# Mutating a nanobody against octanoyltransferase

The target was octanoyltransferase from Prochlorococcus marinus.

Target sequence: MVNRTAIIKQPDNISCFNDVYKLQKEYQEALILDNSNPDFIWIGEHQLCYTLGRGSNYDNLLFSLNDEKYDVFKIDRGGEVTCHMPGQLVTYLILDLKNFNKDLNWYLRKIEKIIIKILGNFNIDCHLKKGFTGVWIENKKIASIGIGCRRWITINGFSINFNCELENFNKIVPCGIENCLMANMIDYNKNLNIKEVKKIVKKIIQEEFNFDFVSK

Starting nanobody, numbered sequentially along the chain: QLQLVESGGGLVQAGGSLRLSCTASGRIYEMGWFRQGPGKEREFVASIRWSDGITYYADSVKGRFTISRDNAKNTLYLQMNSLKSEDTAVYYCAKILVYFLGGPPRDDEDFHVWGKGTRVTVSS

In silico complex, binder last:
Amino acid sequence: MVNRTAIIKQPDNISCFNDVYKLQKEYQEALILDNSNPDFIWIGEHQLCYTLGRGSNYDNLLFSLNDEKYDVFKIDRGGEVTCHMPGQLVTYLILDLKNFNKDLNWYLRKIEKIIIKILGNFNIDCHLKKGFTGVWIENKKIASIGIGCRRWITINGFSINFNCELENFNKIVPCGIENCLMANMIDYNKNLNIKEVKKIVKKIIQEEFNFDFVSK
Amino acid sequence: QLQLVESGGGLVQAGGSLRLSCTASGRIYEMGWFRQGPGKEREFVASIRWSDGITYYADSVKGRFTISRDNAKNTLYLQMNSLKSEDTAVYYCAKILVYFLGGPPRDDEDFHVWGKGTRVTVSS
């Protein structure tokens, strides 16, 4: 059985959203130009920021754009308003789906499965909620999914709330869902540390896609 | 407060020069100039990214107009040389309140704060 090579980066420090977005685009463009380039996985955290797509409704941001304590990034694609912050574990996957399955529904289901397996490893029994994106525990969202794709090369990925300041989510109306309650992993398993979670994220991604990881 | 204060418009002979200025308050990621001629839609003229000074120009003004900024004064400038009658317009200063990571912002919907405009009339 032939495994596909993927580059993985797992910085310990909080990373600038702009720098990592640029890095994602570089790997995506490389795969578009030449399929022999490796897939790319990034696992880390960002400083507090809010992101929205080019055609997004600014009314889903519940603060003034002129308020300098909020960093807002507009990205060159459609997408939901979302929030990143310390304590949210973000996983970006830049994959050539032509090597797996040219099917975005299959890819979304795979990401959902991966998140459920990650949380299950920590005895957090979660589920999908019909009609809503992401992964849920009780009536609260614990993980968010935001995938993109160009010429079958994916970008972005998913986030899992580990120990976030959840009040930051109150500054947005995600997916037009008023009063969407958010959850943290630490509230359901207090003995975790984020490094253990990062190891399991890497392990499950490696297993689900049959990757040989290389560090650069 | 969000304020853009324009100045420098006026009447000038064809072939002449004018310098527009625009003083801004608050955070600046990128600023630019738009113009609206008689009976025309508002159109992009030029923009400058505040962090590194990278500029972009509409083809119709390239080589004749120069956009610049003074970071210390939060002031945007447009030096307009070799003016033509088709440059007659109301010129608007505008700024962006978010960080764009895709392509350069060039449409008026990409700019969030607008000045009231300053009239430039180029006589023949």
């Amino acid at each position: 059985m032939v495994n596909r090579t993927a580059i993985i980066k797992q910085p310990d420090n909080i990373s600038c959203f702009n720098d990592v977005y640029k890095l994602q685009k570089e790997y995506q463009e490389a795969l578009i130009l030449d399929n022999s380039n490796p897939d790319f996985i990034w696992i880390g955290e960002h400083q507090l920021c809010y992101t929205l797509g080019r055609g997004s409704n600014y009314d889903n941001l519940l603060f003034s754009l002129n308020d300098e304590k909020y960093d807002v990034f507009k990205i060159d694609r459609g997408g939901e308003v979302t929030c990143h912050m310390p304590g949210q574990l973000v996983t970006y996957l830049i994959l050539d789906l032509k090597n797996f399955n040219k099917d975005l529904n299959w890819y979304l289901r795979k990401i959902e499965k991966i998140i459920i397996k990650i949380l299950g490893n920590f005895n957090i029994d979660c589920h999908l909620k019909k009609g809503f994106t992401g992964v849920w525990i009780e009536n609260k969202k614990i993980a968010s999914i935001g995938i993109g794709c160009r010429r079958w090369i994916t970008i972005n990925g998913f986030s899992i709330n580990f120990n976030c300041e959840l009040e930051n989510f109150n500054k947005i109306v995600p997916c037009g869902i008023e009063n969407c309650l958010m959850a943290n992993m630490i509230d359901y398993n207090k003995n975790l540390n984020i490094k253990e979670v990062k190891k399991i994220v890497k392990k499950i991604i490696q297993e689900e896609f049959n990757f040989d990881f290389v560090s650069k | 407060q969000l304020q853009l204060v324009e100045s420098g418009g006026g009447l000038v002979q064809a072939g002449g020069s004018l310098r527009l200025s625009c003083t801004a308050s608050g955070r600046i990621y990128e600023m630019g100039w738009f113009r609206q001629g008689p009976g025309k839609e508002r159109e992009f003229v030029a923009s400058i990214r505040w962090s590194d000074g990278i500029t972009y120009y509409a083809d119709s003004v390239k080589g004749r107009f120069t956009i610049s900024r003074d970071n210390a004064k939060n002031t945007l400038y447009l030096q307009m040389n070799s003016l033509k009658s088709e440059d007659t317009a109301v010129y608007y200063c505008a700024k962006i309140l978010v960080y764009f990571l895709g392509g350069p912002p060039r449409d008026d919907e990409d700019f969030h704060v607008w000045g009231k405009g300053t009239r430039v009339t180029v006589s023949s």

Every structure and outcome here was computed, and none was measured experimentally.

## 1. Arg27 to Tyr

The predicted interface after Arg27 to Tyr was as poor as before. The mutation traded a positive charge in the binder's CDR1 for an aromatic ring, but neither version could be placed reliably on the target. The starting sequence remained the working design.

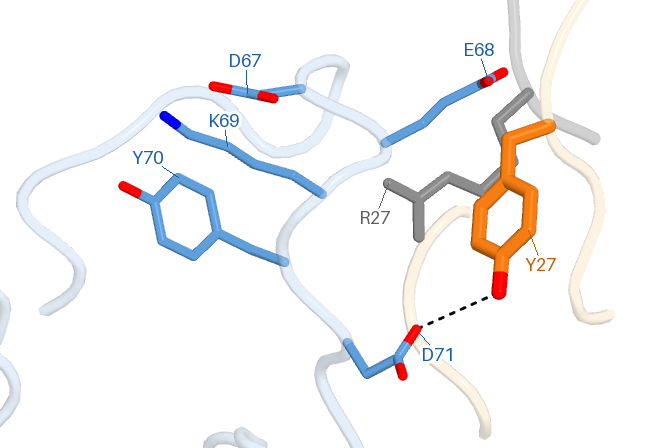
Arg27 to Tyr, with the old side chain gray, the new one orange, and target Asp67, Glu68, Lys69, Tyr70 and Asp71 blue. In every panel, a dashed line is a polar contact in that particular model; the text counts only contacts that most of the models share.

## 2. Phe100 to Glu

Under Phe100 to Glu, the modelled interface became neither stronger nor weaker. With an acid replacing this CDR3 ring, the binder still had no convincing position and so no contacts to interpret. The mutation was dropped.

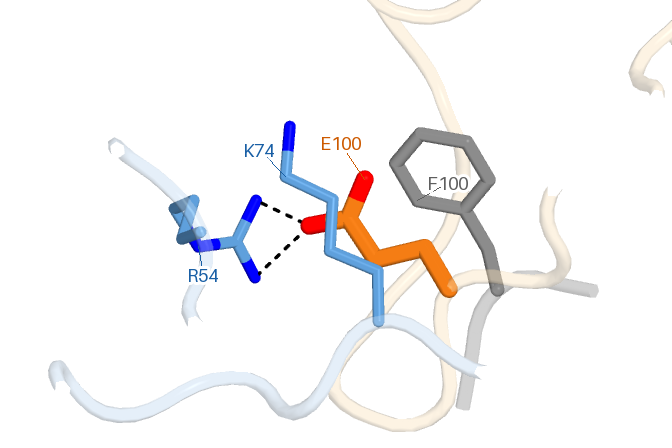
Phe100 to Glu, shown with target Arg54 and Lys74.

## 3. Gly102 to Val and Glu109 to Val

After Gly102 to Val and Glu109 to Val, the binder was predicted to bind tighter. It now docked credibly, with CDR3 running along a target strand. Binder Val102 rested against target Ile75 and Asp76 in the loop just past that strand, while binder Val109 only grazed target Tyr58.

Valine adds nonpolar surface and restricts a backbone that glycine leaves flexible, which may have helped at 102. Removing the charge at 109 could also have mattered, and this mutant alone could not separate the effects. Both mutations entered the working design.

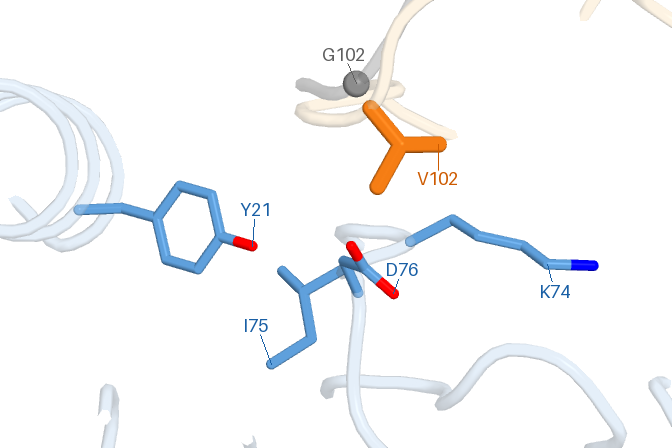
Gly102 to Val, shown with target Tyr21, Lys74, Ile75 and Asp76.

## 4. Tyr99 to Thr

When introduced into this binder, Tyr99 to Thr had little effect on predicted binding. Threonine lost the ring's contact with target Asn18, but still lay against target Phe73 and kept the main-chain hydrogen bonds to Val72 and Lys74. That pairing may explain why the smaller residue was tolerated.

Elsewhere, binder Arg27 exchanged its salt bridge with target Asp71 for hydrogen bonds to the target backbone at Leu65 and Asp67. The working design kept tyrosine.

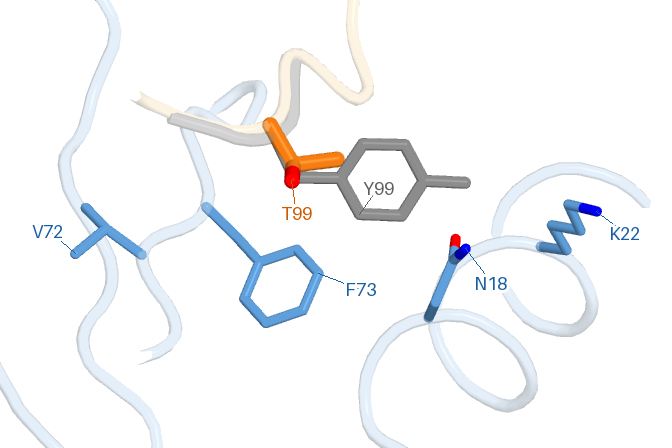
Tyr99 to Thr, shown with target Asn18, Lys22, Val72 and Phe73.

## 5. Val98 to Met

The computed interface after Val98 to Met was more stable. Valine had touched target Tyr58, Leu65 and Val72; methionine kept those neighbours and also reached Leu52 and Lys74. Its longer, flexible side chain probably filled this largely hydrophobic patch more completely.

Binder Tyr99 also gained contact with target Asp71, and binder His112 formed a hydrogen bond to target Tyr58. Binder Asp110 lost its own bond to that tyrosine and its salt bridge with target Lys74, apparently an affordable cost. Met98 was carried forward.

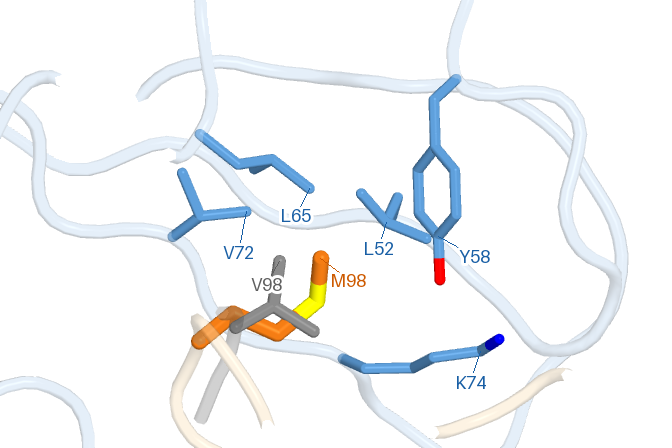
Val98 to Met, shown with target Leu52, Tyr58, Leu65, Val72 and Lys74.

## 6. Val102 to Gly

Under Val102 to Gly, the predicted interface became weaker. Valine had been sitting against target Arg54, Ile75 and Asp76, and without it the binder no longer docked reliably. Because binder Val109 was still present, this reversion showed that Val102 mattered in its own right, whether through packing or backbone restraint. Valine stayed.

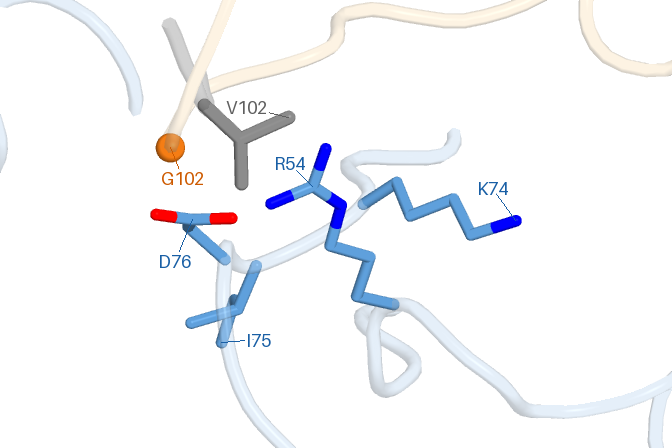
Val102 to Gly, shown with target Arg54, Lys74, Ile75 and Asp76.

## 7. Leu97 to Pro and Met98 to Gly

After Leu97 to Pro and Met98 to Gly, the binder was expected to bind far more loosely. Leucine had touched target Leu65, and methionine had covered the adjoining hydrophobic patch; the mutant had no dependable placement at all. Lost packing and an altered backbone were both plausible causes, though neither mutation could be singled out here. Both were discarded.

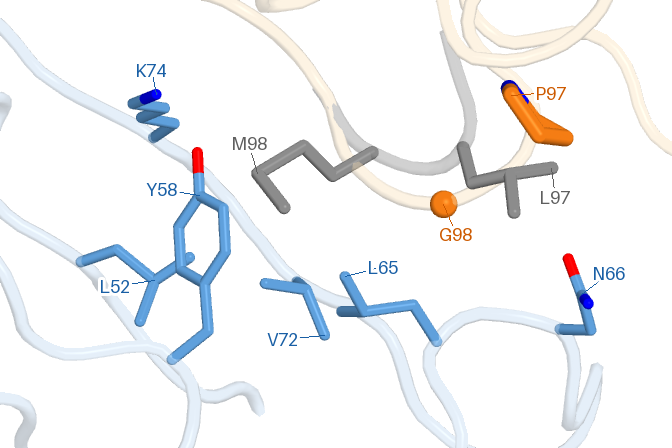
Leu97 to Pro and Met98 to Gly, shown with target Leu52, Tyr58, Leu65, Asn66, Val72 and Lys74.

## 8. Phe100 to Gln

Introducing Phe100 to Gln slightly impaired predicted binding. Both residues lay against target Lys74, but a polar amide probably covered the lysine's hydrocarbon stem less well than a ring.

Binder Asp110 regained its salt bridge with that lysine, while binder Arg49 came close to target Lys22, a potentially repulsive pairing. The small loss may have been the net of these changes. Phenylalanine was retained.

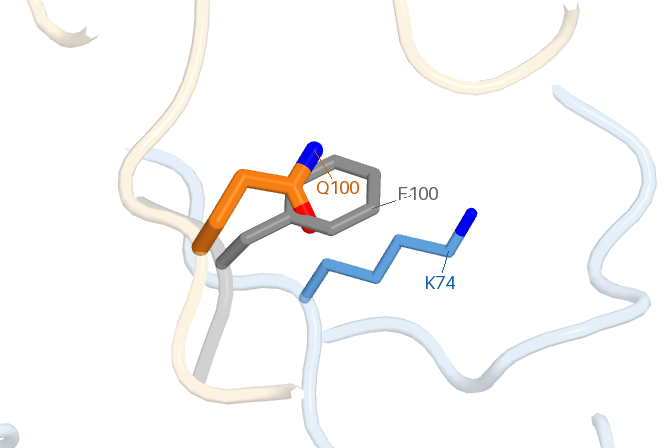
Phe100 to Gln, shown with target Lys74.

## 9. Phe111 to Tyr

The modelled interface after Phe111 to Tyr was more stable. Neither ring, late in CDR3, made persistent contact with the target, so direct contacts did not explain the gain.

Binder Val102 picked up target Lys74, and binder Leu101 lost touch with target Phe17. The added hydroxyl may therefore have acted indirectly, by adjusting how the loop sat. Tyr111 joined the working design.

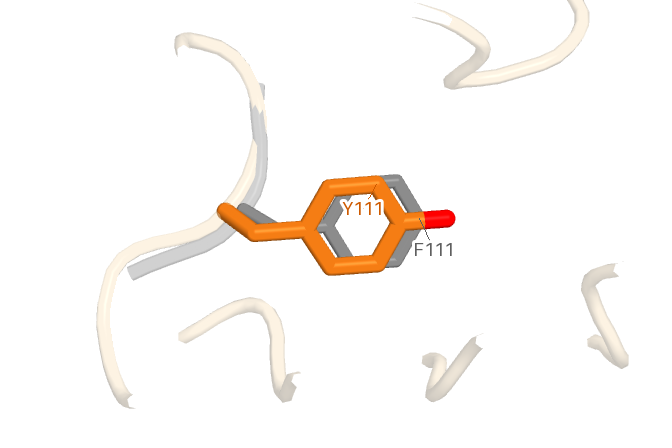
Phe111 to Tyr, with no target residue near enough to be drawn.

## 10. Leu97 to Pro

Under Leu97 to Pro alone, the computed interface became much weaker. Leucine had been resting on target Leu65 and Asn66, and proline left the binder without a trustworthy position even with its Met98 intact. Proline lacks an amide hydrogen and constrains the backbone, so it may have distorted the approach to the target strand as well as removing packing. Leucine stayed.

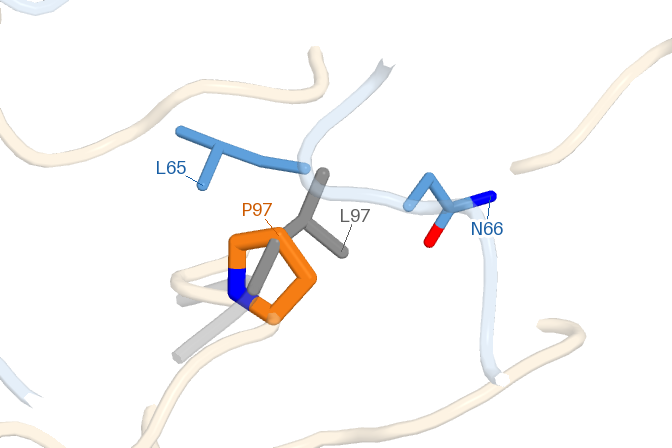
Leu97 to Pro, shown with target Leu65 and Asn66.

## 11. Tyr99 to Ile

After Tyr99 to Ile, the binder was predicted to bind far more loosely. Yet isoleucine preserved the main-chain hydrogen bonds to target Val72 and Lys74 and the contact with Phe73, while binder Leu101 regained target Phe17.

These contacts did not account for so large a loss. Nor was ring removal or beta branching a sufficient explanation, since threonine shares both features and had been tolerated in an earlier working design. Tyrosine was kept.

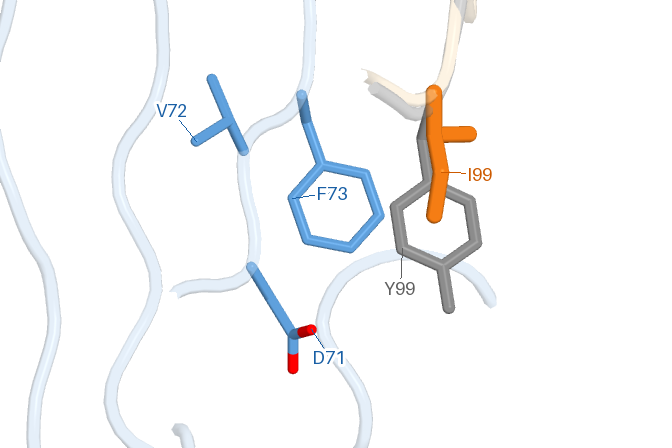
Tyr99 to Ile, shown with target Asp71, Val72 and Phe73.

## 12. Phe100 to Trp

When introduced into this binder, Phe100 to Trp improved predicted binding. Target Lys74 remained the residue's only partner, and no contacts changed elsewhere. The broader indole probably covered the lysine better and might have offered a stronger cation–pi interaction, a reading consistent with the slight loss on glutamine. Trp100 was carried forward.

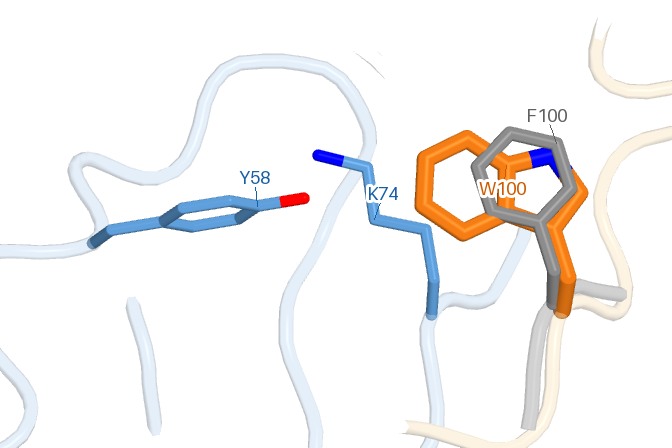
Phe100 to Trp, shown with target Tyr58 and Lys74.

## 13. Val102 to His

The predicted interface after Val102 to His was less stable. Histidine kept valine's contacts with target Lys74, Ile75 and Asp76, reached Arg54, and added a main-chain hydrogen bond to Lys74, so lost partners were not the explanation. As glycine had also fared worse, a compact, branched, nonpolar side chain may simply have suited this spot. The working design kept valine.

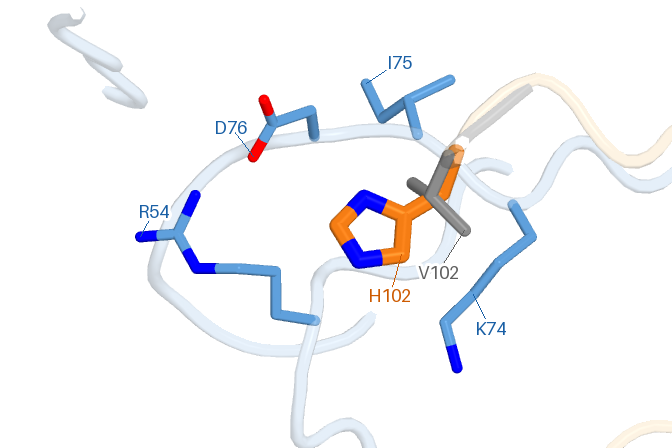
Val102 to His, shown with target Arg54, Lys74, Ile75 and Asp76.

## 14. Trp100 to Gln

Under Trp100 to Gln, the modelled interface became much weaker. Glutamine still touched target Lys74, but binder Met98 no longer did. The return of binder Asp110's salt bridge to that lysine, and of binder Leu101's contact with target Phe17, did not compensate.

The order at this position, tryptophan above phenylalanine above glutamine, suggested that aromatic surface against the lysine was what counted. Tryptophan stayed.

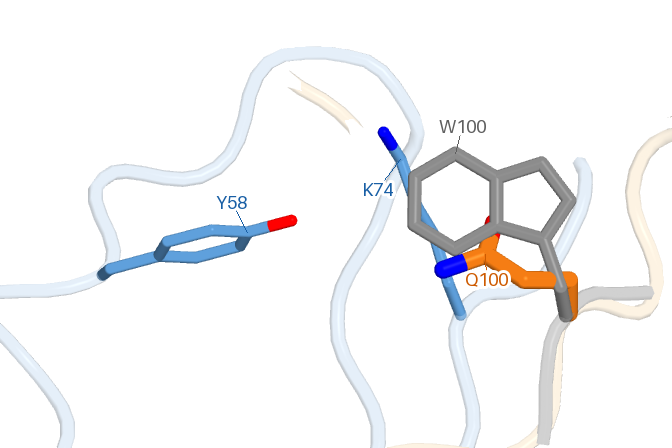
Trp100 to Gln, shown with target Tyr58 and Lys74.

## 15. Met98 to Gly

After Met98 to Gly alone, the binder was expected to bind far more loosely. Removing the side chain that spanned target Leu52, Tyr58, Leu65, Val72 and Lys74 left no convincing docking, even with binder Leu97 intact. Methionine above valine above glycine fitted a need for hydrophobic reach, although glycine's flexibility may have added to the loss. Methionine was retained.

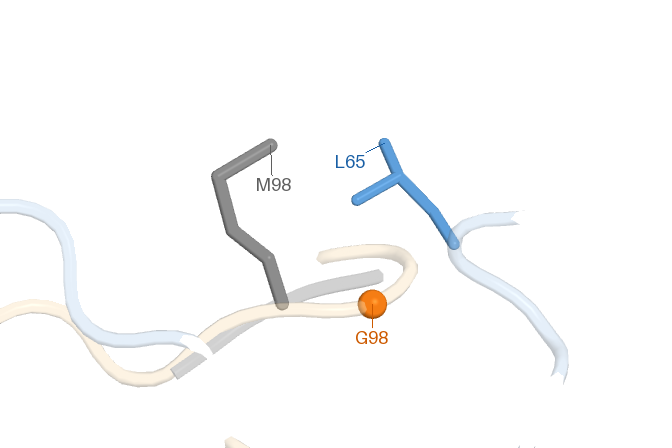
Met98 to Gly, with the old binder laid onto the new pose and target Leu65 drawn.

## What this target wants from a binder

The best design combined Val98 to Met, Phe100 to Trp, Gly102 to Val, Glu109 to Val and Phe111 to Tyr. It was predicted to be far better than the start, with moderate confidence in its interface.

Final sequence: QLQLVESGGGLVQAGGSLRLSCTASGRIYEMGWFRQGPGKEREFVASIRWSDGITYYADSVKGRFTISRDNAKNTLYLQMNSLKSEDTAVYYCAKILMYWLVGPPRDDVDYHVWGKGTRVTVSS

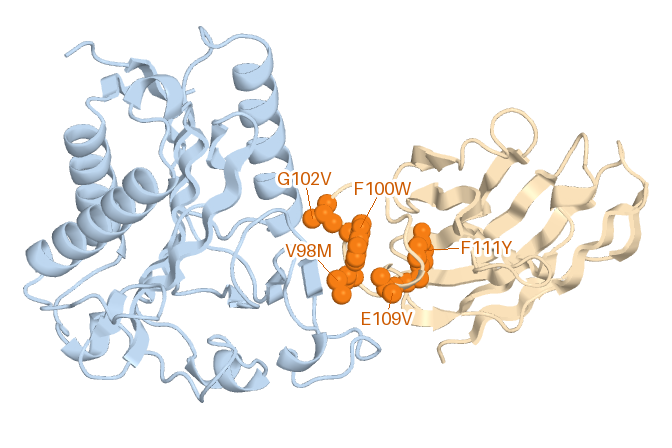
The whole final complex, with the target pale blue, the binder pale orange, and side chains that differ from the start as orange spheres.

The predictions favored an interface carried by binder residues 97 to 102, with the backbones of Tyr99 and Leu101 paired to the target's Val72 to Lys74 strand. At the margins, binder Arg27 engaged target Glu68 and Asp71, and binder His112 hydrogen-bonded to target Tyr58.

Along the central stretch, they favored leucine at 97 against target Leu65, a long hydrophobic side chain at 98 reaching target Leu52, a large aromatic at 100 against target Lys74, and a compact valine at 102 against target Ile75 and Asp76. Position 99 accepted tyrosine or, in an earlier design, threonine. Binder Tyr111 helped without steady target contact, and the contribution of Val109 was never isolated.

They disfavored proline at 97, glycine at 98 or 102, isoleucine at 99, glutamine at 100 and histidine at 102. Overall, well-fitted nonpolar and aromatic side chains appeared to do more for predicted binding than an extra hydrogen bond or salt bridge to target Lys74.